Mutating an antibody Fv against a Streptomyces phosphopantetheine attachment domain protein

Target sequence: MAETGITESDVRQLLVAVGVSPATAGRDLDRSFEELGMDSLARIEIASRVMERFGVEVEEDLTAQETPAGMRQLVNQRLTEATA

Starting Fv, with each chain numbered sequentially: VH: QVQLQESGPGLVKPSETLSLTCTVSGGSITLRSSYWGWIRQPPGKGLEWIGSIDHSGSTNYNPSLKSRVTISVDTSKNQFSLKMNSMTAADTAVYYCARIVLVKFPSLPSSDQAVFFYWGQGTLVTVSS VL: QSALTQPPSVSGAPGQRVAISCTGSSALIGPGNHVHWYQQLPRTAPKLLIYGNSKRLSGVPDRFSGSQSGTSASLVITGLQPEDEADYFCQSSLDGNYIQVFGTGTKVTVL

This is the structural model for those sequences.
Amino acid sequence: MAETGITESDVRQLLVAVGVSPATAGRDLDRSFEELGMDSLARIEIASRVMERFGVEVEEDLTAQETPAGMRQLVNQRLTEATA
Amino acid sequence: QVQLQESGPGLVKPSETLSLTCTVSGGSITLRSSYWGWIRQPPGKGLEWIGSIDHSGSTNYNPSLKSRVTISVDTSKNQFSLKMNSMTAADTAVYYCARIVLVKFPSLPSSDQAVFFYWGQGTLVTVSS
Amino acid sequence: QSALTQPPSVSGAPGQRVAISCTGSSALIGPGNHVHWYQQLPRTAPKLLIYGNSKRLSGVPDRFSGSQSGTSASLVITGLQPEDEADYFCQSSLDGNYIQVFGTGTKVTVL
């Protein structure tokens, strides 16, 4: 399997980088950012790191209802579209 | 990430109008959770918020400066600007632009908090007397 | 009209603890209105340090902590380092989030 996009490991590292505990970040990626206790500034910080590392803009897509898994899917979709 | 850069004259004569522009790069000025602010700091002194504007042109001003201040936005240039009339020596300061983010906390669902998240490097404006 | 008051300066030796107070009216500091903290290193712009009374921005060392009680907020630096020598400002808002107010500022000196 090619690991050319954002992986689950990358997502967990991003969550830890913005203050989500390693234990929480190591669990279910289908919980919303709100359920993970993330405020809007933490979501902006994740989006900034995604842009810096992957060149994909997601800031307005990372709503309180969005999930880390959903973010991963969105980023990978946009990376695929950029190569088309 | 968003970066902000102030531009404008470093010297203004008394009674004239200061005009500064902040150029936003690495992101759009139309981000809805954001306001764009001007802050000043006289040499060796504290920070004073001047005013803020959102992408739609809605403004809020420091009541003590409101009569002299106009802030505007140009979304096509990804810029916002400050004009301040009737400058005096007391207006000599470093002028900063900033991205202000409204942060919603789960424990305070009815109250967004304004936080100055990104700052420009600042530009010194001297009012010569 | 309304002010957030900080001590003009505090000092400590490396490794020590310093605390910076920020006091204001109940309109500025209270259960419904949080305090945010900024660090300004010499000849640089301020940068966000702590927001929502006690939340550290990512990358801020855990030796920085914030708290709020009554109409007072506090920034505490433990294990004081030479690079912590800076000006520190608190900030909150009036009229909901429409009017922004910065504290008077505190210079931290590392002895």

Every structure and every effect on binding described here is a computer prediction, not a measurement.

Trial 1. What does heavy-chain F117V, in CDR-H3, do to the starting design? Result: Predicted binding is unchanged, so the starting design remains the current lead. Phe117 packs against target Leu41, Ile44 and Glu45, while valine reaches only Leu41. Heavy-chain Ser33 gains a hydrogen bond to target Glu59, which may offset the lost packing.

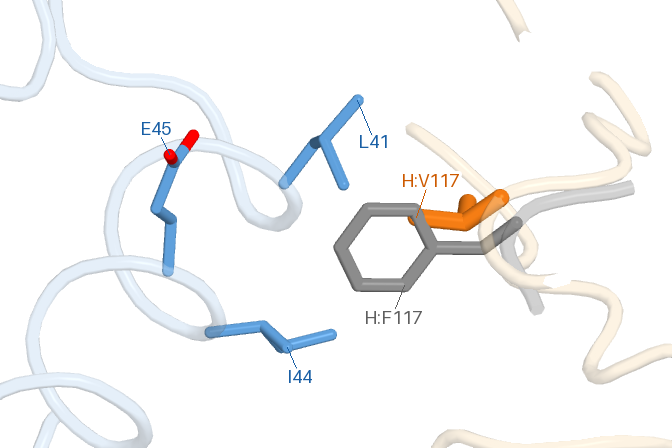
Heavy-chain F117V beside target Leu41, Ile44 and Glu45, with the old side chain gray, the new one orange and target residues blue. These views use one predicted model apiece and draw its polar contacts as dashes; the text counts only contacts that most of the models share.

Trial 2. How do heavy-chain R99L and V115Q, both in CDR-H3, fare together? Result: Predicted affinity is far lower. Arg99 lies against target Ile44 and forms a salt bridge with Glu59, while Val115 has no steady contact. The variant cannot be placed reliably on the target. Losing the charge is a plausible cause, but neither mutation is isolated.

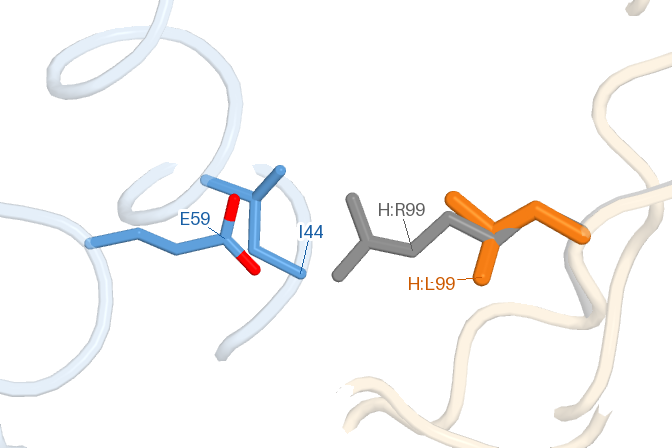
Heavy-chain R99L overlaid on the earlier design's pose, with target Ile44 and Glu59.

Trial 3. What about heavy-chain R99I with L102T, also in CDR-H3? Result: This pair scores far below the current lead. With no dependable binding pose, the fate of Leu102's backbone hydrogen bond to target Ser40 is unknown. Isoleucine, like leucine, cannot form Arg99's salt bridge, though either mutation could contribute.

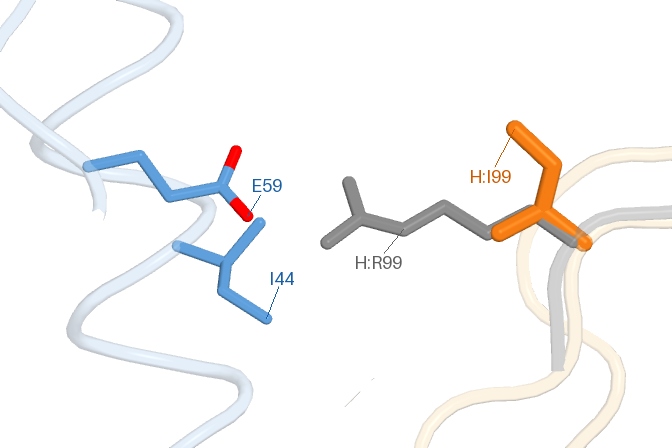
Heavy-chain R99I overlaid on the earlier design's pose, with target Ile44 and Glu59.

Trial 4. What happens with light-chain Y51W, in the framework? Result: The variant is expected to be a much weaker binder. Tyr51 hydrogen-bonds to target Asp39 and packs against Asp39 and Leu41. Tryptophan leaves the pose uncertain, perhaps because its larger ring system cannot reproduce tyrosine's fit and hydroxyl placement.

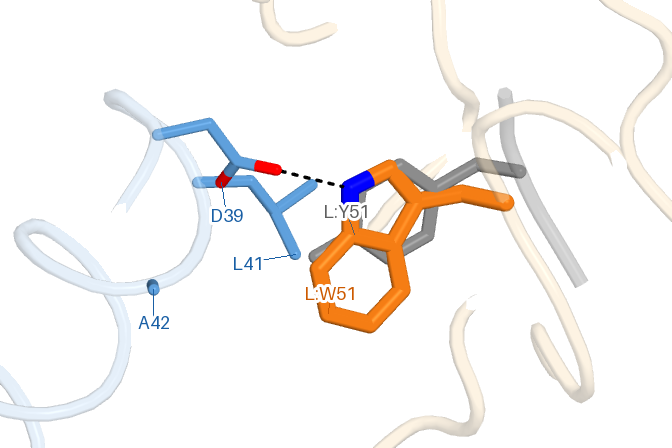
Light-chain Y51W beside target Asp39, Leu41 and Ala42.

Trial 5. How does heavy-chain K104L, in CDR-H3, compare? Result: Predicted affinity is about the same, and the mutation is not kept. Lys104 only grazes target Asp39 and Ser40, and leucine grazes Asp39, so the positive charge seems to contribute little.

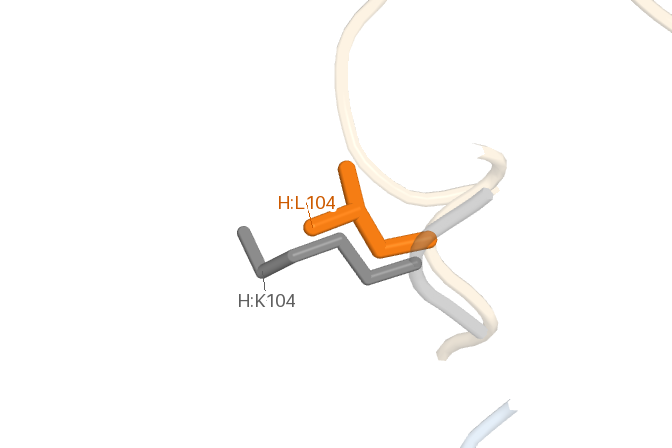
Heavy-chain K104L, with no target residue close enough to be drawn.

Trial 6. What does heavy-chain F117L do? Result: Predicted binding is improved, making this the current lead. Leucine keeps the packing on target Leu41 and gives up Ile44 and Glu45. It may fit its hydrophobic neighbor better, but valine has the same partner, so contacts alone do not explain the gain.

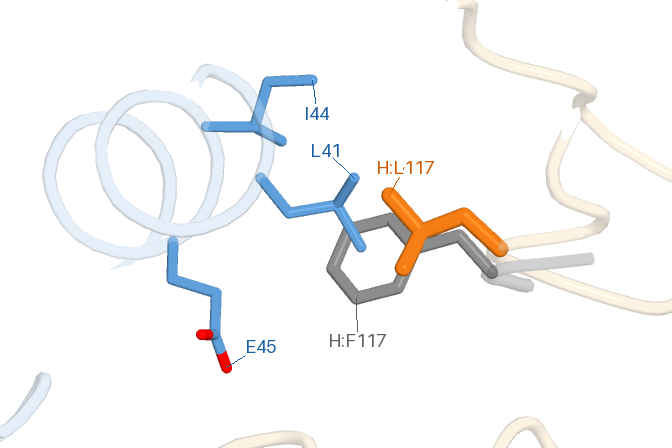
Heavy-chain F117L beside target Leu41, Ile44 and Glu45.

Trial 7. What follows from light-chain L57V, in CDR-L2? Result: It scores level with the current lead, which stays. Leu57 now only brushes target Leu41 and Glu45, and valine brushes Glu45. The backbone of light-chain Ser58 gains a hydrogen bond to Glu45, with no net predicted benefit.

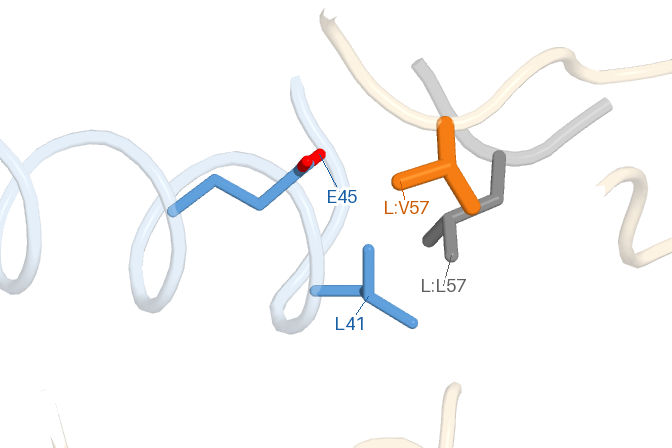
Light-chain L57V beside target Leu41 and Glu45.

Trial 8. How does heavy-chain R99H fare on its own? Result: Predicted binding is sharply reduced. The salt bridge to target Glu59 disappears, and histidine, shorter and mostly neutral, finds no steady partner. All the replacements tried here suggest that arginine's reach and charge matter.

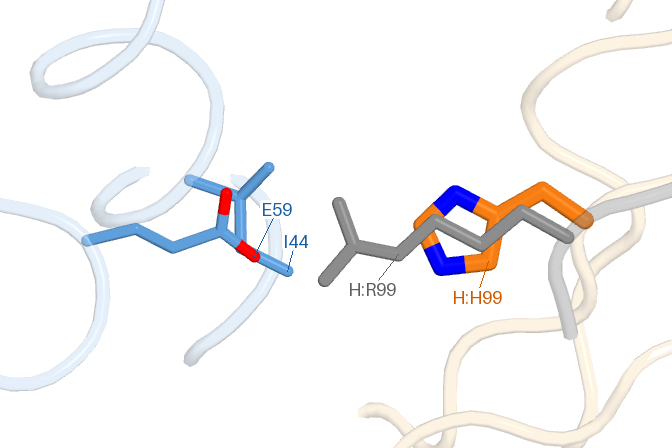
Heavy-chain R99H with target Ile44 and Glu59.

Trial 9. What about heavy-chain L31F, in CDR-H1? Result: Predicted affinity holds steady, and leucine stays. Both side chains rest on target Glu59 and Glu60, and phenylalanine also reaches Glu57. More hydrophobic surface probably earns little against these acidic residues.

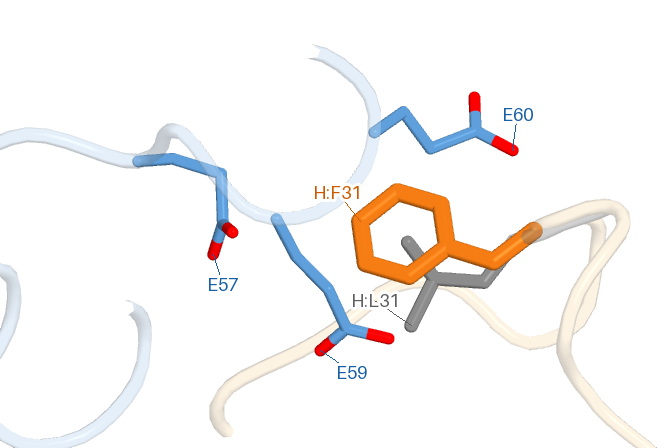
Heavy-chain L31F beside target Glu57, Glu59 and Glu60.

Trial 10. What does heavy-chain L102T do by itself? Result: Predicted binding is unchanged, so it is not adopted. The hydrogen bond to target Ser40 comes from the backbone, which threonine supplies equally well. This points to R99I as the likelier cause of the loss in trial 3.

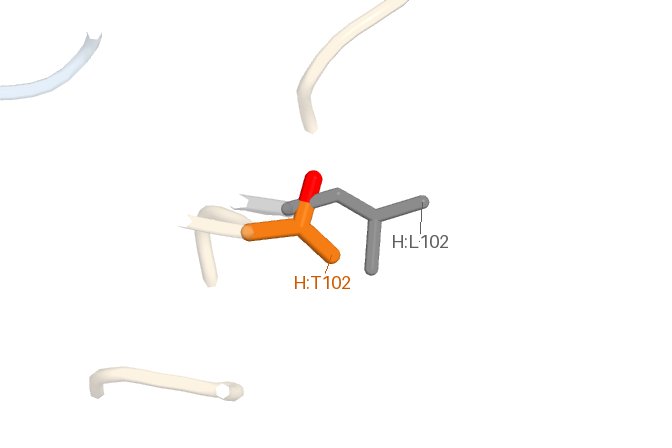
Heavy-chain L102T, with no target residue near enough to be shown.

Trial 11. What happens with heavy-chain S33D, in CDR-H1? Result: Predicted affinity is higher, and the mutation joins F117L in the current lead. Ser33 skims target Glu59, while aspartate has no steady contact. Heavy-chain Arg32 gains a hydrogen bond to the backbone of target Glu60, and heavy-chain Pro106 settles against target Gly37, although heavy-chain Leu102 loses its bond to Ser40. The benefit seems indirect, perhaps through loop positioning.

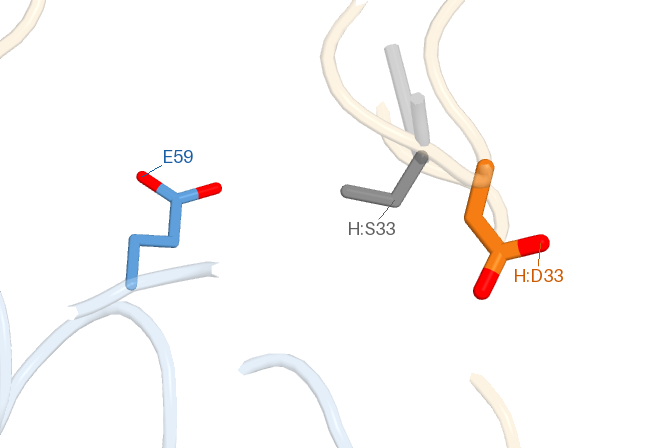
Heavy-chain S33D with target Glu59.

Trial 12. How do heavy-chain L31V and light-chain Y51M fare together? Result: They score far below the current lead. Val31 keeps target Glu59 but loses Glu60. Met51 keeps target Leu41 but, lacking a hydroxyl, loses both the hydrogen bond and the packing with Asp39. Heavy-chain Arg32, Val103 and Lys104 also lose contacts, despite new packing on Leu41 and Ile44 elsewhere. The effects of the two mutations cannot be separated.

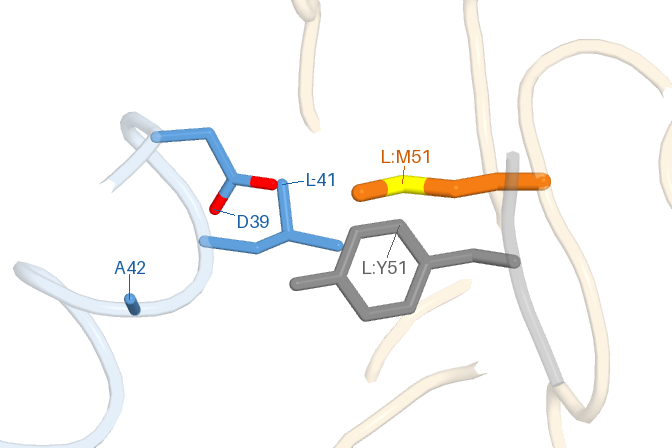
Light-chain Y51M beside target Asp39, Leu41 and Ala42.

Trial 13. What does heavy-chain V101A, in CDR-H3, change? Result: Predicted binding is reduced. Valine packs against target Ile44, which alanine can hardly reach, probably leaving a hydrophobic gap. Heavy-chain Leu117 picks up Ile44, but heavy-chain Arg32 loses its salt bridge to target Glu60, and heavy-chain Gln1 its hydrogen bond to target Ser48.

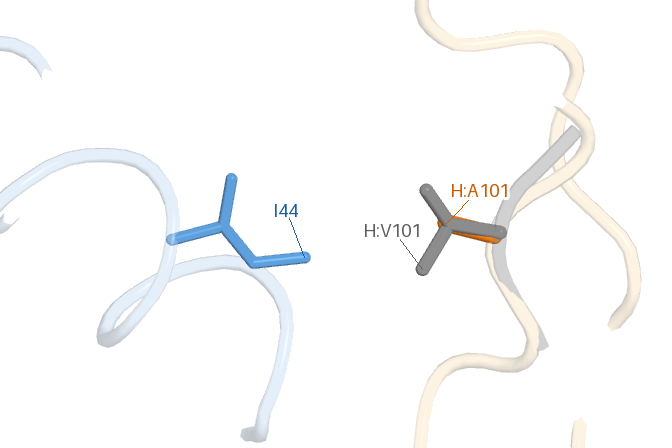
Heavy-chain V101A beside target Ile44.

Trial 14. And heavy-chain V115F? Result: A much weaker binder is expected. Valine only grazes target Leu41, whereas phenylalanine packs against it. However, heavy-chain Val103 loses Leu41, and heavy-chain Lys104 loses its backbone-to-backbone hydrogen bond with target Ser40. The ring may gain its contact by displacing the rest of the loop.

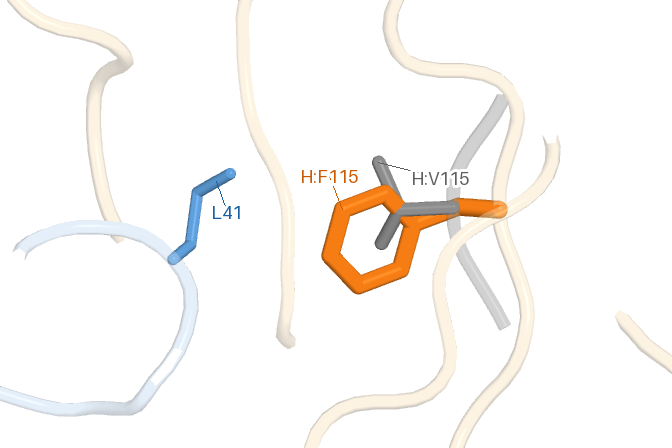
Heavy-chain V115F beside target Leu41.

Trial 15. What is the effect of light-chain K55G, in CDR-L2? Result: Predicted affinity is lower. Lys55 forms a salt bridge with target Asp39, while glycine has no steady contact. The lost charge pair is the simplest explanation, though added flexibility could contribute.

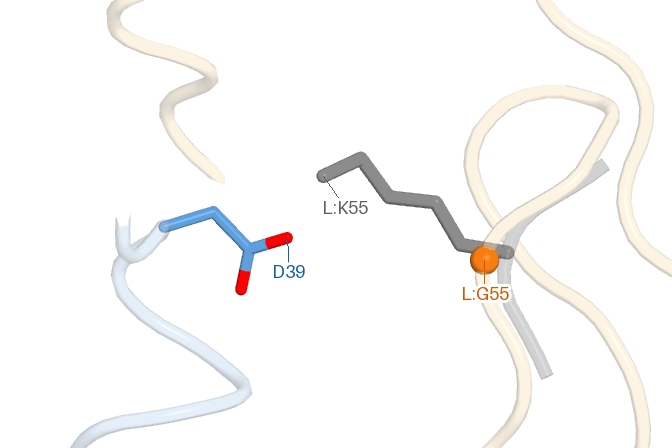
Light-chain K55G with target Asp39.

Trial 16. How do heavy-chain S107G, in CDR-H3, and light-chain S58G, in CDR-L2, compare as a pair? Result: The variant scores above the current lead and replaces it. Neither residue at heavy-chain 107 contacts the target steadily. Light-chain Gly58 keeps the backbone hydrogen bond to target Glu45 but gives up serine's side-chain bonds to Glu45 and Arg49. Heavy-chain Arg32 gains a bond to the backbone of target Leu62, heavy-chain Val115 packs on Leu41, and light-chain Lys55 loses its salt bridge. The glycines may let the loops settle differently, but neither can be credited alone.

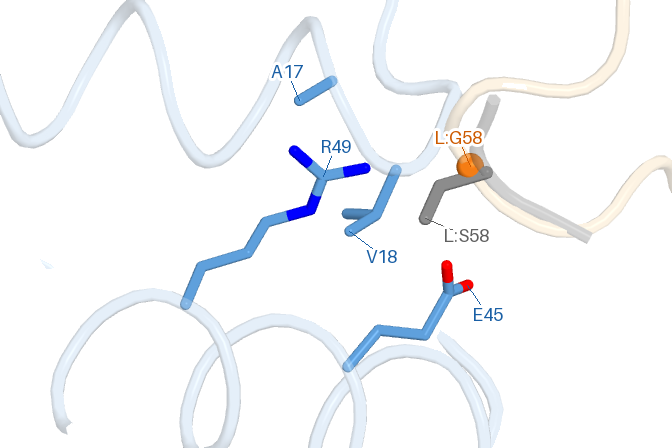
Light-chain S58G with target Ala17, Val18, Glu45 and Arg49.

Trial 17. What about heavy-chain V101H with light-chain G58N? Result: Predicted binding is reduced. His101 keeps target Ile44, adds Leu41 and hydrogen-bonds to Ser40. Asn58 loses the backbone bond to target Glu45, touching it, Ala17, Val18 and Arg49 only lightly. Heavy-chain Arg32 loses its salt bridge to Glu60 and its bond to Leu62. Either larger side chain might be shifting the pose.

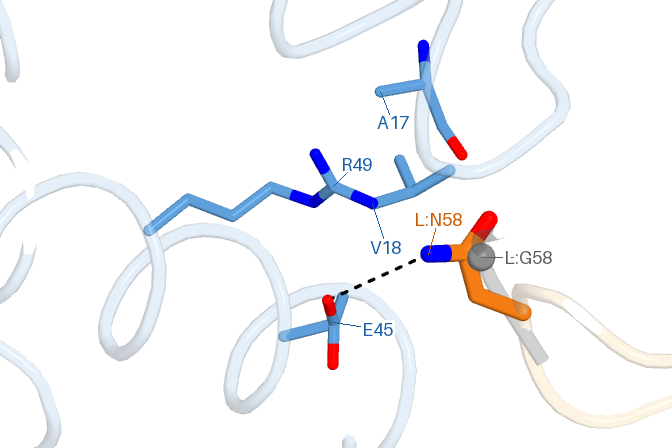
Light-chain G58N with target Ala17, Val18, Glu45 and Arg49.

Trial 18. What does light-chain Y51K do? Result: Predicted affinity is lower. Lysine still packs on target Asp39 and Leu41, and replaces the hydrogen bond to Asp39 with a salt bridge. Heavy-chain Arg32 again loses its Glu60 salt bridge and Leu62 bond. As with tryptophan and methionine, tyrosine's particular shape and hydroxyl seem hard to replace.

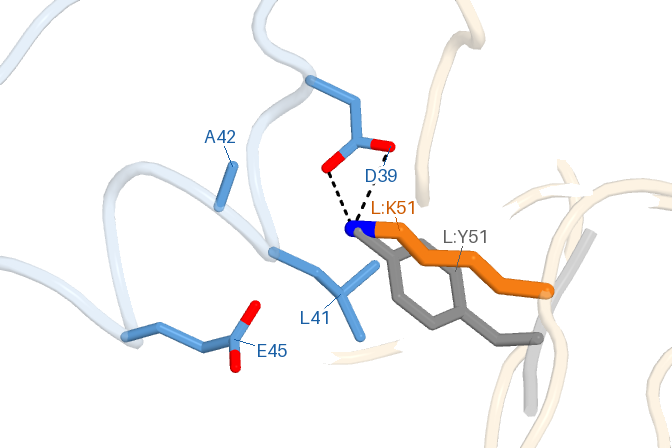
Light-chain Y51K beside target Asp39, Leu41, Ala42 and Glu45.

The best design comes from trial 16 and carries heavy-chain S33D, S107G and F117L with light-chain S58G. Its interface is modelled with confidence, and it is expected to be a much stronger binder than the starting design.

Final sequence: VH: QVQLQESGPGLVKPSETLSLTCTVSGGSITLRDSYWGWIRQPPGKGLEWIGSIDHSGSTNYNPSLKSRVTISVDTSKNQFSLKMNSMTAADTAVYYCARIVLVKFPGLPSSDQAVFLYWGQGTLVTVSS VL: QSALTQPPSVSGAPGQRVAISCTGSSALIGPGNHVHWYQQLPRTAPKLLIYGNSKRLGGVPDRFSGSQSGTSASLVITGLQPEDEADYFCQSSLDGNYIQVFGTGTKVTVL

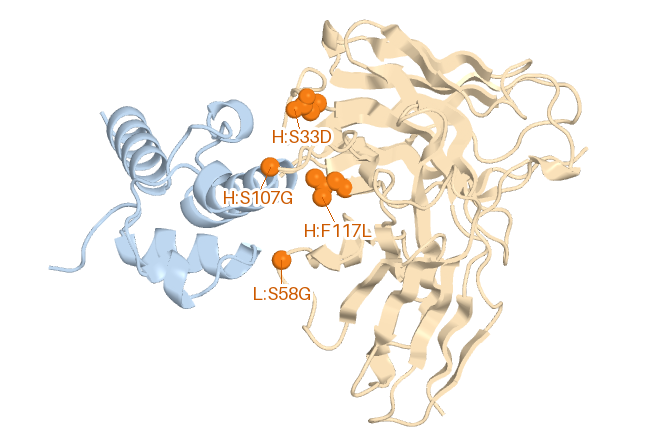
The whole final complex, with the target pale blue, the binder pale orange and side chains that differ from the start as orange spheres.

What does this target want from a binder? The predictions favor long, positive side chains at its acidic patch: heavy-chain Arg99 for target Glu59 and heavy-chain Arg32 for Glu60. Target Leu41 and Ile44 suit moderately sized aliphatic residues, namely heavy-chain Val101, Val103, Val115 and Leu117. At target Asp39, light-chain Tyr51 is preferred, and light-chain Lys55 is worth keeping, although its salt bridge is absent from the final model. Backbone hydrogen bonds join heavy-chain Lys104 to target Ser40 and light-chain Gly58 to target Glu45. Heavy-chain Asp33 and the glycine pair appear to help indirectly.

The predictions argue against replacing heavy-chain Arg99 or light-chain Tyr51, shrinking heavy-chain Val101, or putting a bulky ring at heavy-chain 115. A new local contact is of little use when it costs established ones elsewhere.